# Shaping a nanobody against a cyclophilin-like fold protein

The starting design is a 124-residue nanobody that rests its CDR2 and CDR3 loops against a cyclophilin-like fold protein from Sedimentibacter sp. All structures and outcomes here come from computation, not experiment.

Target: MQTVNIQAGDKNFTVVMYDNGSAHTIAQEMPFTLNMDDFASQEKVTKLSFDLPSTSTVVPAAINAGYIYLWSGNNLVLFYTTFSNSYSYVPIGYITDVFGLTDALGSDSVEVTFSIK

Starting nanobody: QVQLVESGGGSVQAGGSLRLSCAASGSSISDYALAWFRQAPGKGREGVAVISNGTYYADAVKGRFTISQDNAKNTLYLQMNSLKPEDTAMYYCAAAKYIIAAMFYGGVLPDGYWGQGTQVTVSS

Modelled complex:
């Protein structure tokens, strides 16, 4: 299993990456920085600039804060709220300790740097 | 179950303002994420604004439109200022247990409740 780092502001978070084609491709592109937009104080979203392989989706019973998914090809989402779910996503990874995540991400767009640990 | 009825649409000249209302019955709007969607002739339905844990606006309307709700009146609003001809569309009020970015940009709400729509026409 592979772990990576994400940095927002001066805070760092450890991410455990899932073992699938899209998660592997995203890790191979690291390091990179994304400017992620805020959606309704619940998730940060951005479209990746690189192609991803077809990867099986799941319908998680709940979205948990710190979870990272793809939808509609290469749209990356980082959730920082917890709620029930019925949407189908490609699983990418999850933050192991979400303490301080909401404050680090803030209420507006945020630059998030992904790198291999 | 919630029923939604839009009103306040109409014709207006470019630069004008309209306020759309969405009266809800059957359930309290405080139990839902709420949104406005629009659909122009021959185009797909697109998200305009959402109010849930926070607010979000489509880029095309940011700074010009304001979504708000009045829980005591069980009503959702869309204040539309500085209207442009490209804002011409049928506007729909919508409610769901949650609204995520994928649903907003995709113009669909699984298990969502929708109003009948109200027409907004902006002439140049």
């Amino acid at each position: 299993m592979q772990t990576v780092n994400i940095q927002a502001g001066d805070k760092n978070f450890t991410v455990v990456m899932y073992d699938n084609g899209s998660a592997h491709t995203i890790a191979q592109e690291m390091p990179f920085t994304l400017n992620m937009d805020d959606f309704a104080s619940q998730e940060k979203v951005t479209k990746l600039s690189f192609d991803l392989p077809s990867t099986s989706t799941v319908v998680p019973a709940a979205i948990n804060a710190g979870y990272i998914y793809l939808w509609s090809g290469n749209n990356l989402v980082l959730f920082y709220t917890t709620f029930s779910n019925s949407y189908s996503y490609v699983p990418i990874g999850y933050i192991t300790d979400v303490f301080g995540l909401t404050d680090a991400l803030g209420s507006d767009s945020v630059e998030v740097t992904f790198s291999i640990k | 179950q919630v029923q939604l009825v839009e009103s306040g649409g109409g014709s207006v000249q470019a630069g004008g303002s309209l306020r759309l209302s969405c009266a809800a019955s059957g359930s309290s709007i405080s139990d839902y994420a709420l949104a406005w969607f629009r659909q122009a002739p021959g185009k797909g339905r697109e998200g305009v604004a959402v109010i849930s844990n926070g607010t979000y606006y489509a880029d095309a309307v940011k700074g010009r439109f304001t979504i708000s709700q009045d829980n005591a009146k069980n009503t959702l609003y869309l204040q539309m200022n500085s209207l442009k001809p490209e804002d011409t569309a049928m506007y729909y009020c919508a409610a769901a247990k949650y609204i995520i970015a994928a649903m907003f940009y995709g113009g669909v709400l699984p298990d969502g409740y929708w109003g009948q729509g109200t027409q907004v026409t902006v002439s140049s």

Numbering runs sequentially along each chain rather than following an antibody scheme. CDR2 lies along target residues D38 to S41. CDR3 covers the target's F39 and W71, hydrogen-bonds through its backbone to target Q42 and E43, and reaches the target loop containing F83, Y87 and Y89.

Every substitution is in the nanobody. Each mutant is compared with the baseline, the best design so far.

## 1. G54M, I100E, A101L

In CDR2, G54 makes a backbone-to-backbone hydrogen bond with target A40. In CDR3, I100 touches target F83, Y87 and Y89, while A101 touches F39 and bonds through its backbone to E43. True or false: these substitutions boost predicted affinity.

Result: True, and this becomes the baseline. M54 trades the backbone bond for contact with F39 and A40. E100 keeps F83 and hydrogen-bonds to Y89, and L101 extends to V45 and W71. Greater hydrophobic coverage and the new bond may both help, but their shares cannot be separated here.

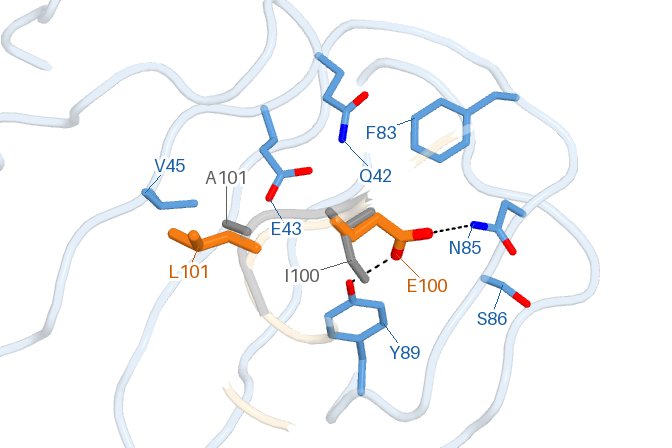
I100E and A101L near target E43, V45, F83 and Y89, with old side chains gray, new ones orange and target residues blue. Here and below, any dashes link polar atoms that lie close in one sampled model; the text follows the consensus of the predictions, so the two can differ.

## 2. M54G

M54 lies against target F39 and A40. If reverting it to glycine is the only difference from the baseline, does predicted binding stay the same?

Result: No, it falls sharply. G54 finds no lasting contact, and neighboring N53 loses its hold on target A40. In this setting, methionine seems to anchor CDR2.

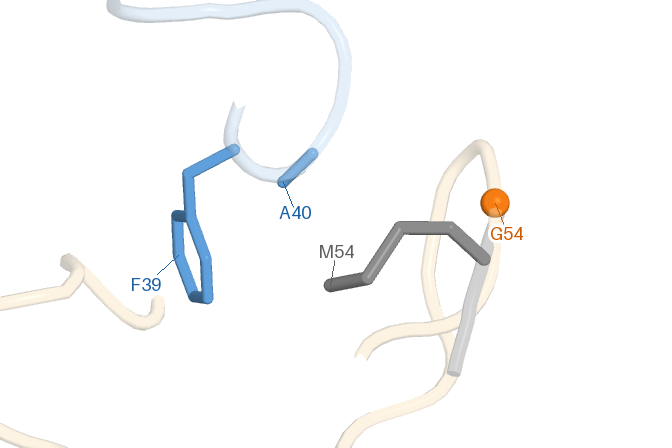
M54G beside target F39 and A40.

## 3. P110L

P110, late in CDR3, only grazes target S86. Would dropping this mutant from the panel mean missing a better predicted binder?

Result: No, predicted binding declines steeply, and the nanobody cannot be placed reliably. So light a contact hardly explains this. Proline's rigid ring may instead hold CDR3 in shape.

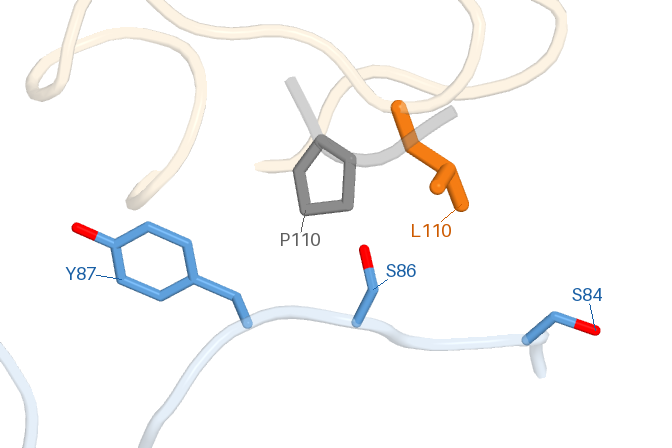
P110L near target S84, S86 and Y87.

## 4. S52N, I99E, P110I

S52 in CDR2 brushes target A40, I99 bonds through its backbone to target Q42, and P110 skims S86. True or false: this trio raises predicted affinity.

Result: False; it drops greatly, and no dependable binding arrangement emerges. Losing P110 is again a suspect, although either other substitution could contribute.

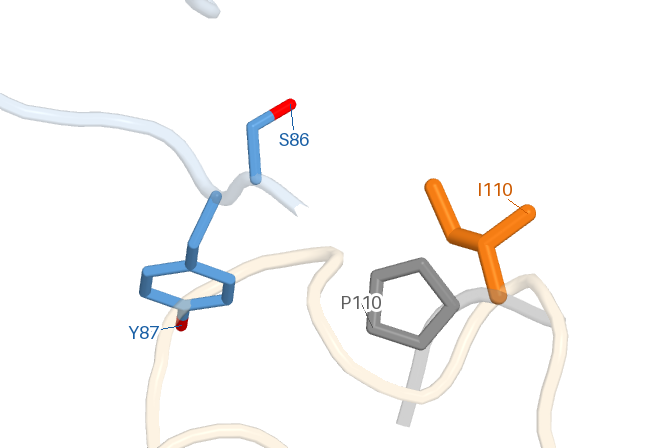
P110I overlaid on the baseline's pose, near target S86 and Y87.

## 5. N53H, Y98F, A102M

N53 hydrogen-bonds to target S41 and the A40 backbone. Y98 touches target F83, and A102 nestles among W71, Y87 and Y89. With only these substitutions, does predicted binding hold steady?

Result: No, it is far weaker, and the nanobody's position becomes uncertain. Methionine may crowd the aromatic rings, or histidine may disrupt the bonds of N53; neither is tested alone.

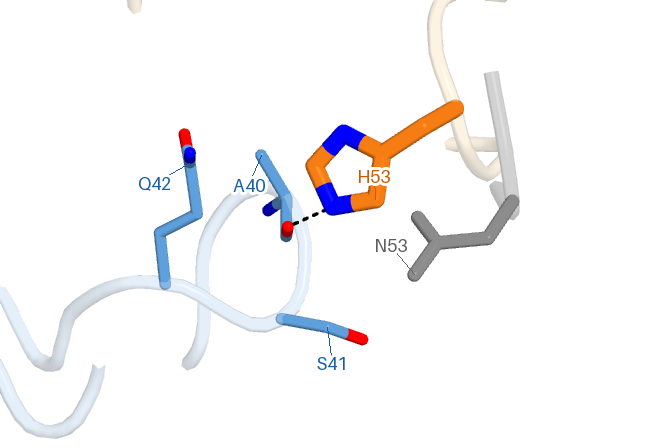
N53H beside target A40, S41 and Q42.

## 6. Y56F, Y98H, L101D

Y56 in CDR2 touches target F39, Y98 touches F83, and L101 covers F39, V45 and W71. Would skipping this mutant forfeit a predicted improvement?

Result: No, modelled binding is much worse. F56 and H98 keep those contacts, and H98 adds a hydrogen bond to Q42. D101 bonds to W71 but brings negative charge into a hydrophobic patch beside the negative E43, a plausible cause of the loss. Nanobody M54 also leaves F39.

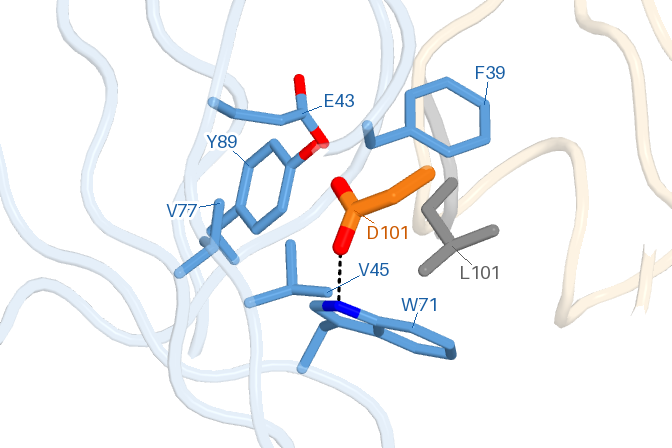
L101D among target F39, E43, V45 and W71.

## 7. E100T

E100 touches target F83 and hydrogen-bonds to Y89. True or false: threonine here boosts predicted affinity.

Result: True, and T100 joins the baseline. It keeps both interactions and adds contact with target F79. Threonine offers a hydroxyl for bonding and a methyl for the aromatic rings, and it probably benefits from carrying no charge near target E43.

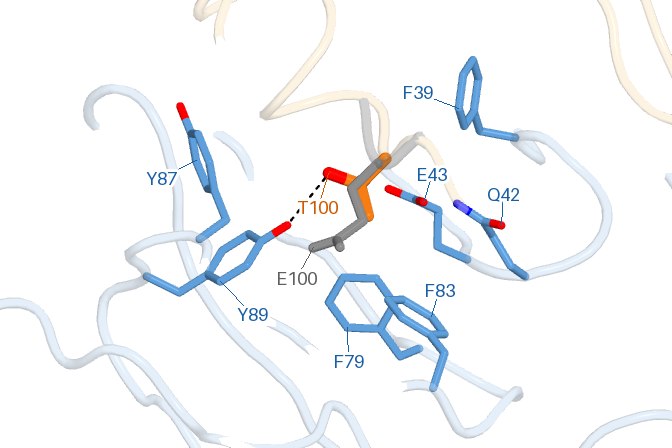
E100T near target E43, F79, F83 and Y89.

## 8. S52G, T100S, L101Y

S52 brushes target A40, T100 engages F79, F83 and Y89, and L101 covers F39, V45 and W71. If only these positions change, is predicted binding unaffected?

Result: No, it decreases greatly. G52 has no stable contact, and S100 loses the aromatic packing and the Y89 bond. Y101 still covers its patch, but nanobody N53 loses its bonds to A40 and S41. The missing threonine methyl and the bulkier tyrosine could both be responsible.

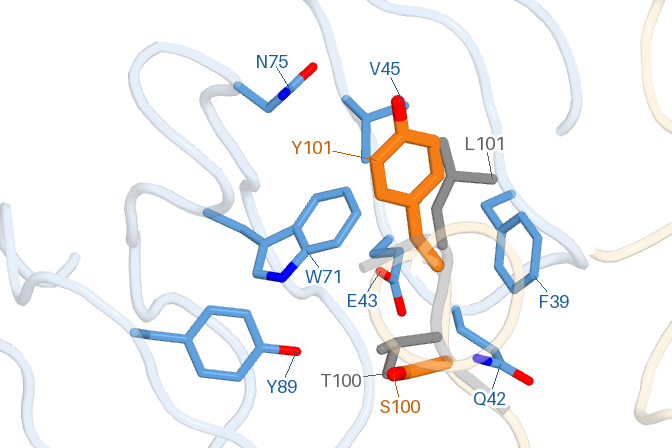
L101Y and T100S near target F39, E43, W71 and Y89.

## 9. M54G

M54 still rests on target F39 and A40, now in a baseline carrying T100. Would leaving out this reversion mean missing a better predicted binder?

Result: No, predicted binding again falls steeply. G54 makes only glancing contact with A40 and S41, and nanobody N53 loses its bonds to both. Methionine still appears to steady this arrangement of CDR2.

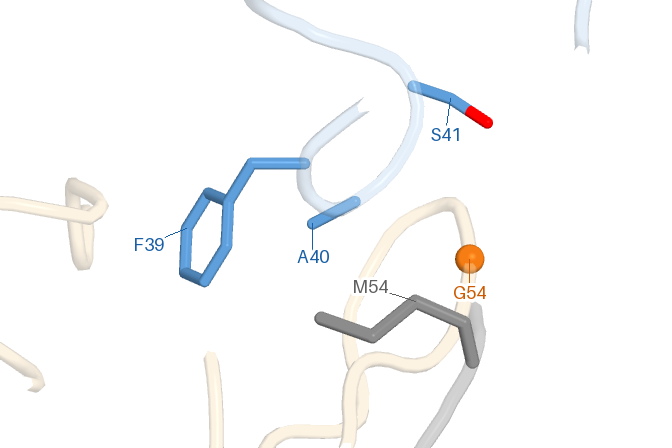
M54G beside target F39, A40 and S41.

## 10. L101A

L101 covers target F39, V45 and W71 and bonds through its backbone to E43. True or false: returning to alanine increases predicted affinity.

Result: False; it goes down. A101 keeps F39 and the backbone bond but no longer reaches V45 or W71, and nanobody N53 loses its bonds. The smaller side chain probably leaves the patch underfilled in this pose.

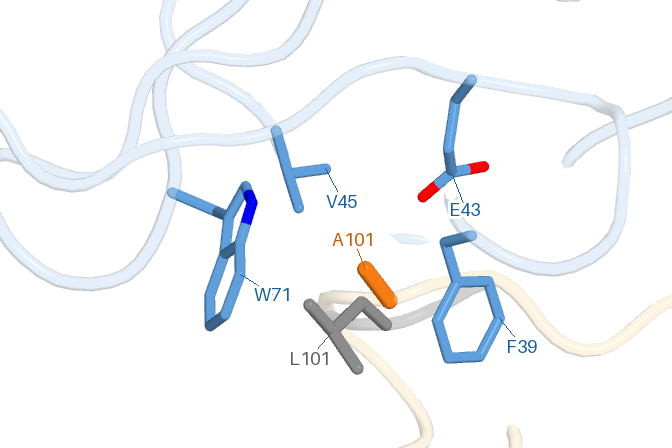
L101A near target F39, E43, V45 and W71.

## 11. M54G, Y98G, L101A

M54 touches target F39 and A40, and L101 covers F39, V45 and W71. Y98 lies against target F83 and S84 and hydrogen-bonds to the backbone of S84 and N85. With these substitutions together, does predicted binding stay the same?

Result: No, it increases, and all three enter the baseline. G98 hardly meets the target, but A101 now reaches W71 as well as F39. In CDR2, G54 regains its backbone bond to A40, V50 touches F39, S52 bonds to Q42, and N53 bonds to the S41 backbone.

M54G and L101A each hurt alone, so context matters. Removing the tyrosine may let the loops settle into a fit that suits small residues, although Y98G is never tested by itself.

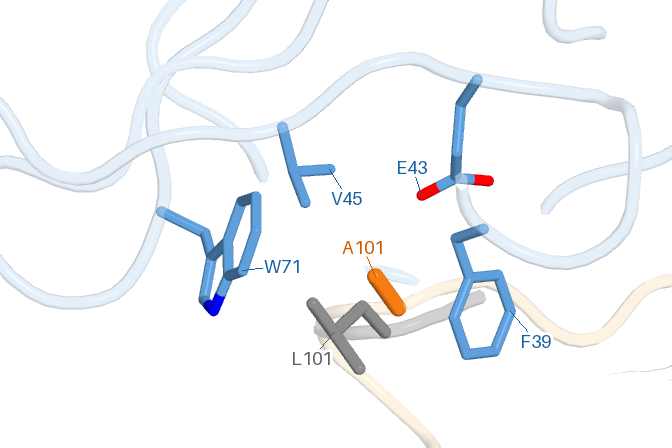
L101A beside target F39, E43, V45 and W71.

## 12. N53L, I99P, P110S

N53 bonds to the target's S41 backbone, I99 bonds through its own backbone to Q42, and P110 rests on S86 and Y87. Would omitting this mutant cost us a predicted gain?

Result: No, modelled binding is far weaker. L53, whose side chain cannot hydrogen-bond, leaves S41 for target T81. P99 keeps the Q42 bond, while S110 loses Y87. The lost bond and the relocated proline are both plausible causes.

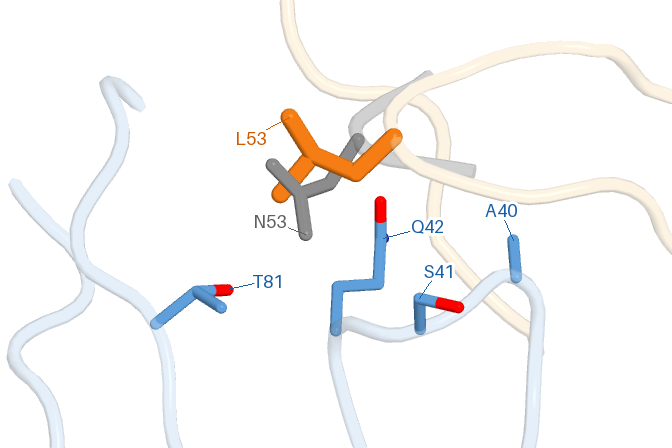
N53L near target A40, S41, Q42 and T81.

## 13. V50Y, S52F, Y56F

In CDR2, V50 touches target F39, S52 hydrogen-bonds to Q42, and Y56 covers F39 and A40. True or false: these substitutions lift predicted affinity.

Result: False; it declines. Y50 adds contact with A40 and a bond to Q42, F52 only grazes Q42, and F56 keeps its contacts. Nanobody N53 and G54 lose their hydrogen bonds, suggesting that the added bulk displaces CDR2.

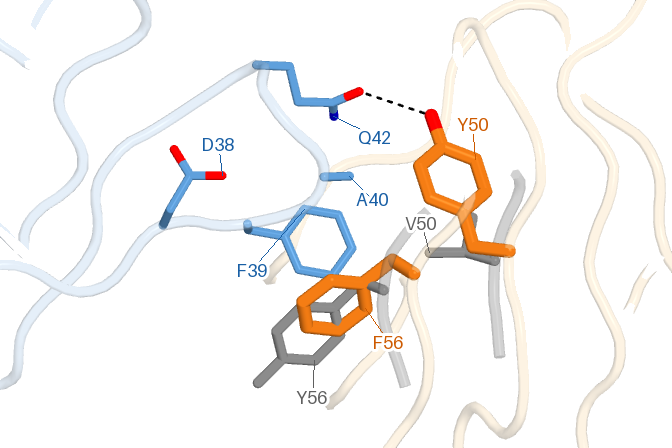
Y56F and V50Y near target F39, A40 and Q42.

## 14. T100W

T100 sits against target F79 and F83 and bonds to Y89. If tryptophan here is the only difference, does predicted binding remain level?

Result: No, it drops sharply. W100 keeps F79 and F83 and also touches Q42, E43 and I63, but loses the Y89 bond. The site seems to reward a compact fit over wider contact.

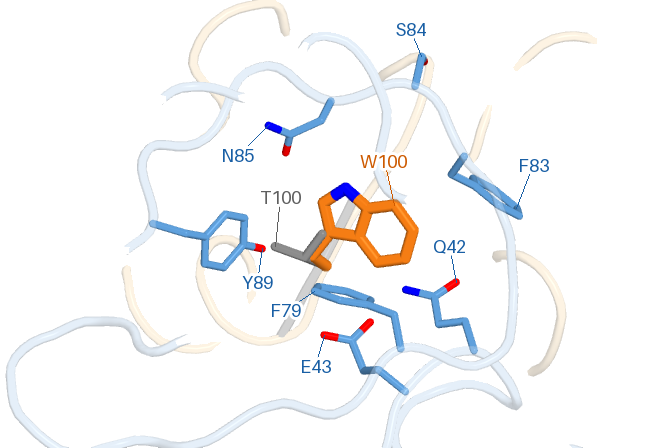
T100W among target Q42, E43, F79, F83 and Y89.

## 15. Y56A

Y56 covers target F39 and A40. Would dropping this mutant from the panel mean missing a better predicted binder?

Result: No, it is predicted to bind about the same, and the baseline stays. A56 still touches both residues, and nanobody Y105 gains contact with F39. The ring at position 56 appears dispensable.

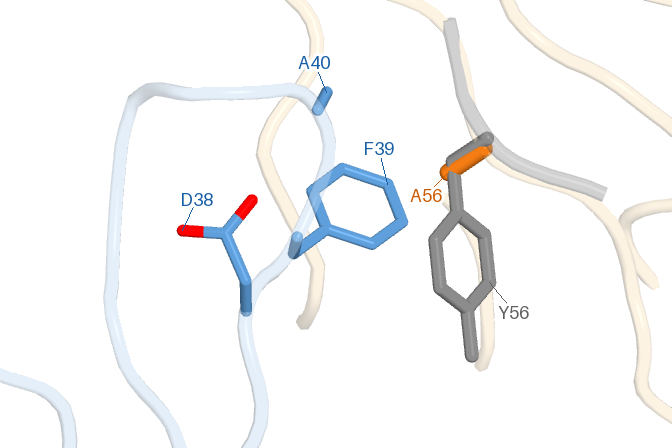
Y56A beside target D38, F39 and A40.

## 16. T55I, G98S, D111I

T55 in CDR2 grazes target A40, G98 skims F83 and S84, and D111 in CDR3 touches S86. True or false: this combination boosts predicted affinity.

Result: False; it stays about level, and the baseline is kept. I55 and I111 keep the old contacts, while S98 touches F83 and bonds to the S84 backbone. These positions may be tolerant, or their effects may cancel.

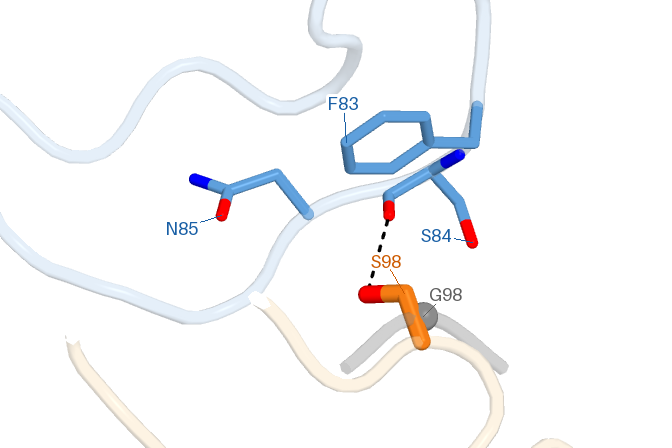
G98S near target F83, S84 and N85.

## What the target wants

The best design is mutant 11, confidently modelled and predicted to bind far better than the start. Positions 54 and 101 have reverted, so its only net substitutions are Y98G and I100T.

Final nanobody: QVQLVESGGGSVQAGGSLRLSCAASGSSISDYALAWFRQAPGKGREGVAVISNGTYYADAVKGRFTISQDNAKNTLYLQMNSLKPEDTAMYYCAAAKGITAAMFYGGVLPDGYWGQGTQVTVSS

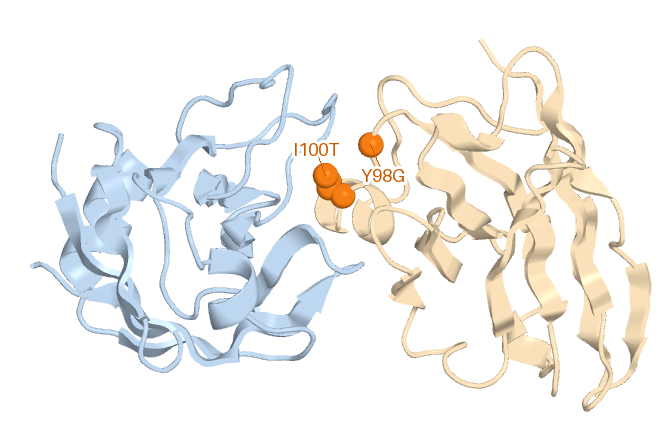
The final complex, with the target pale blue, the nanobody pale orange and side chains that differ from the start as orange spheres.

The predictions favor a compact CDR3 against the target's aromatic residues. Nanobody position 100 does best with threonine, which touches target F79 and F83 and bonds to Y89. Nanobody A101 and A102 fit against target F39, W71, Y87 and Y89, while the backbone at 99 and 101 bonds to target Q42 and E43. Position 98 works with glycine and appears to tolerate serine.

In CDR2, the predictions favor small or polar residues at 52 to 54, bonding to target Q42, S41 and A40. Position 56 needs no ring. Size preferences depend on context: with Y98 present, M54 and L101 each outperform their smaller counterparts.

The predictions argue against tryptophan at 100 and against replacing P110. On evidence from combined substitutions, they also discourage negative charge at 101, losing N53, and adding bulk at 50, 52 or 102.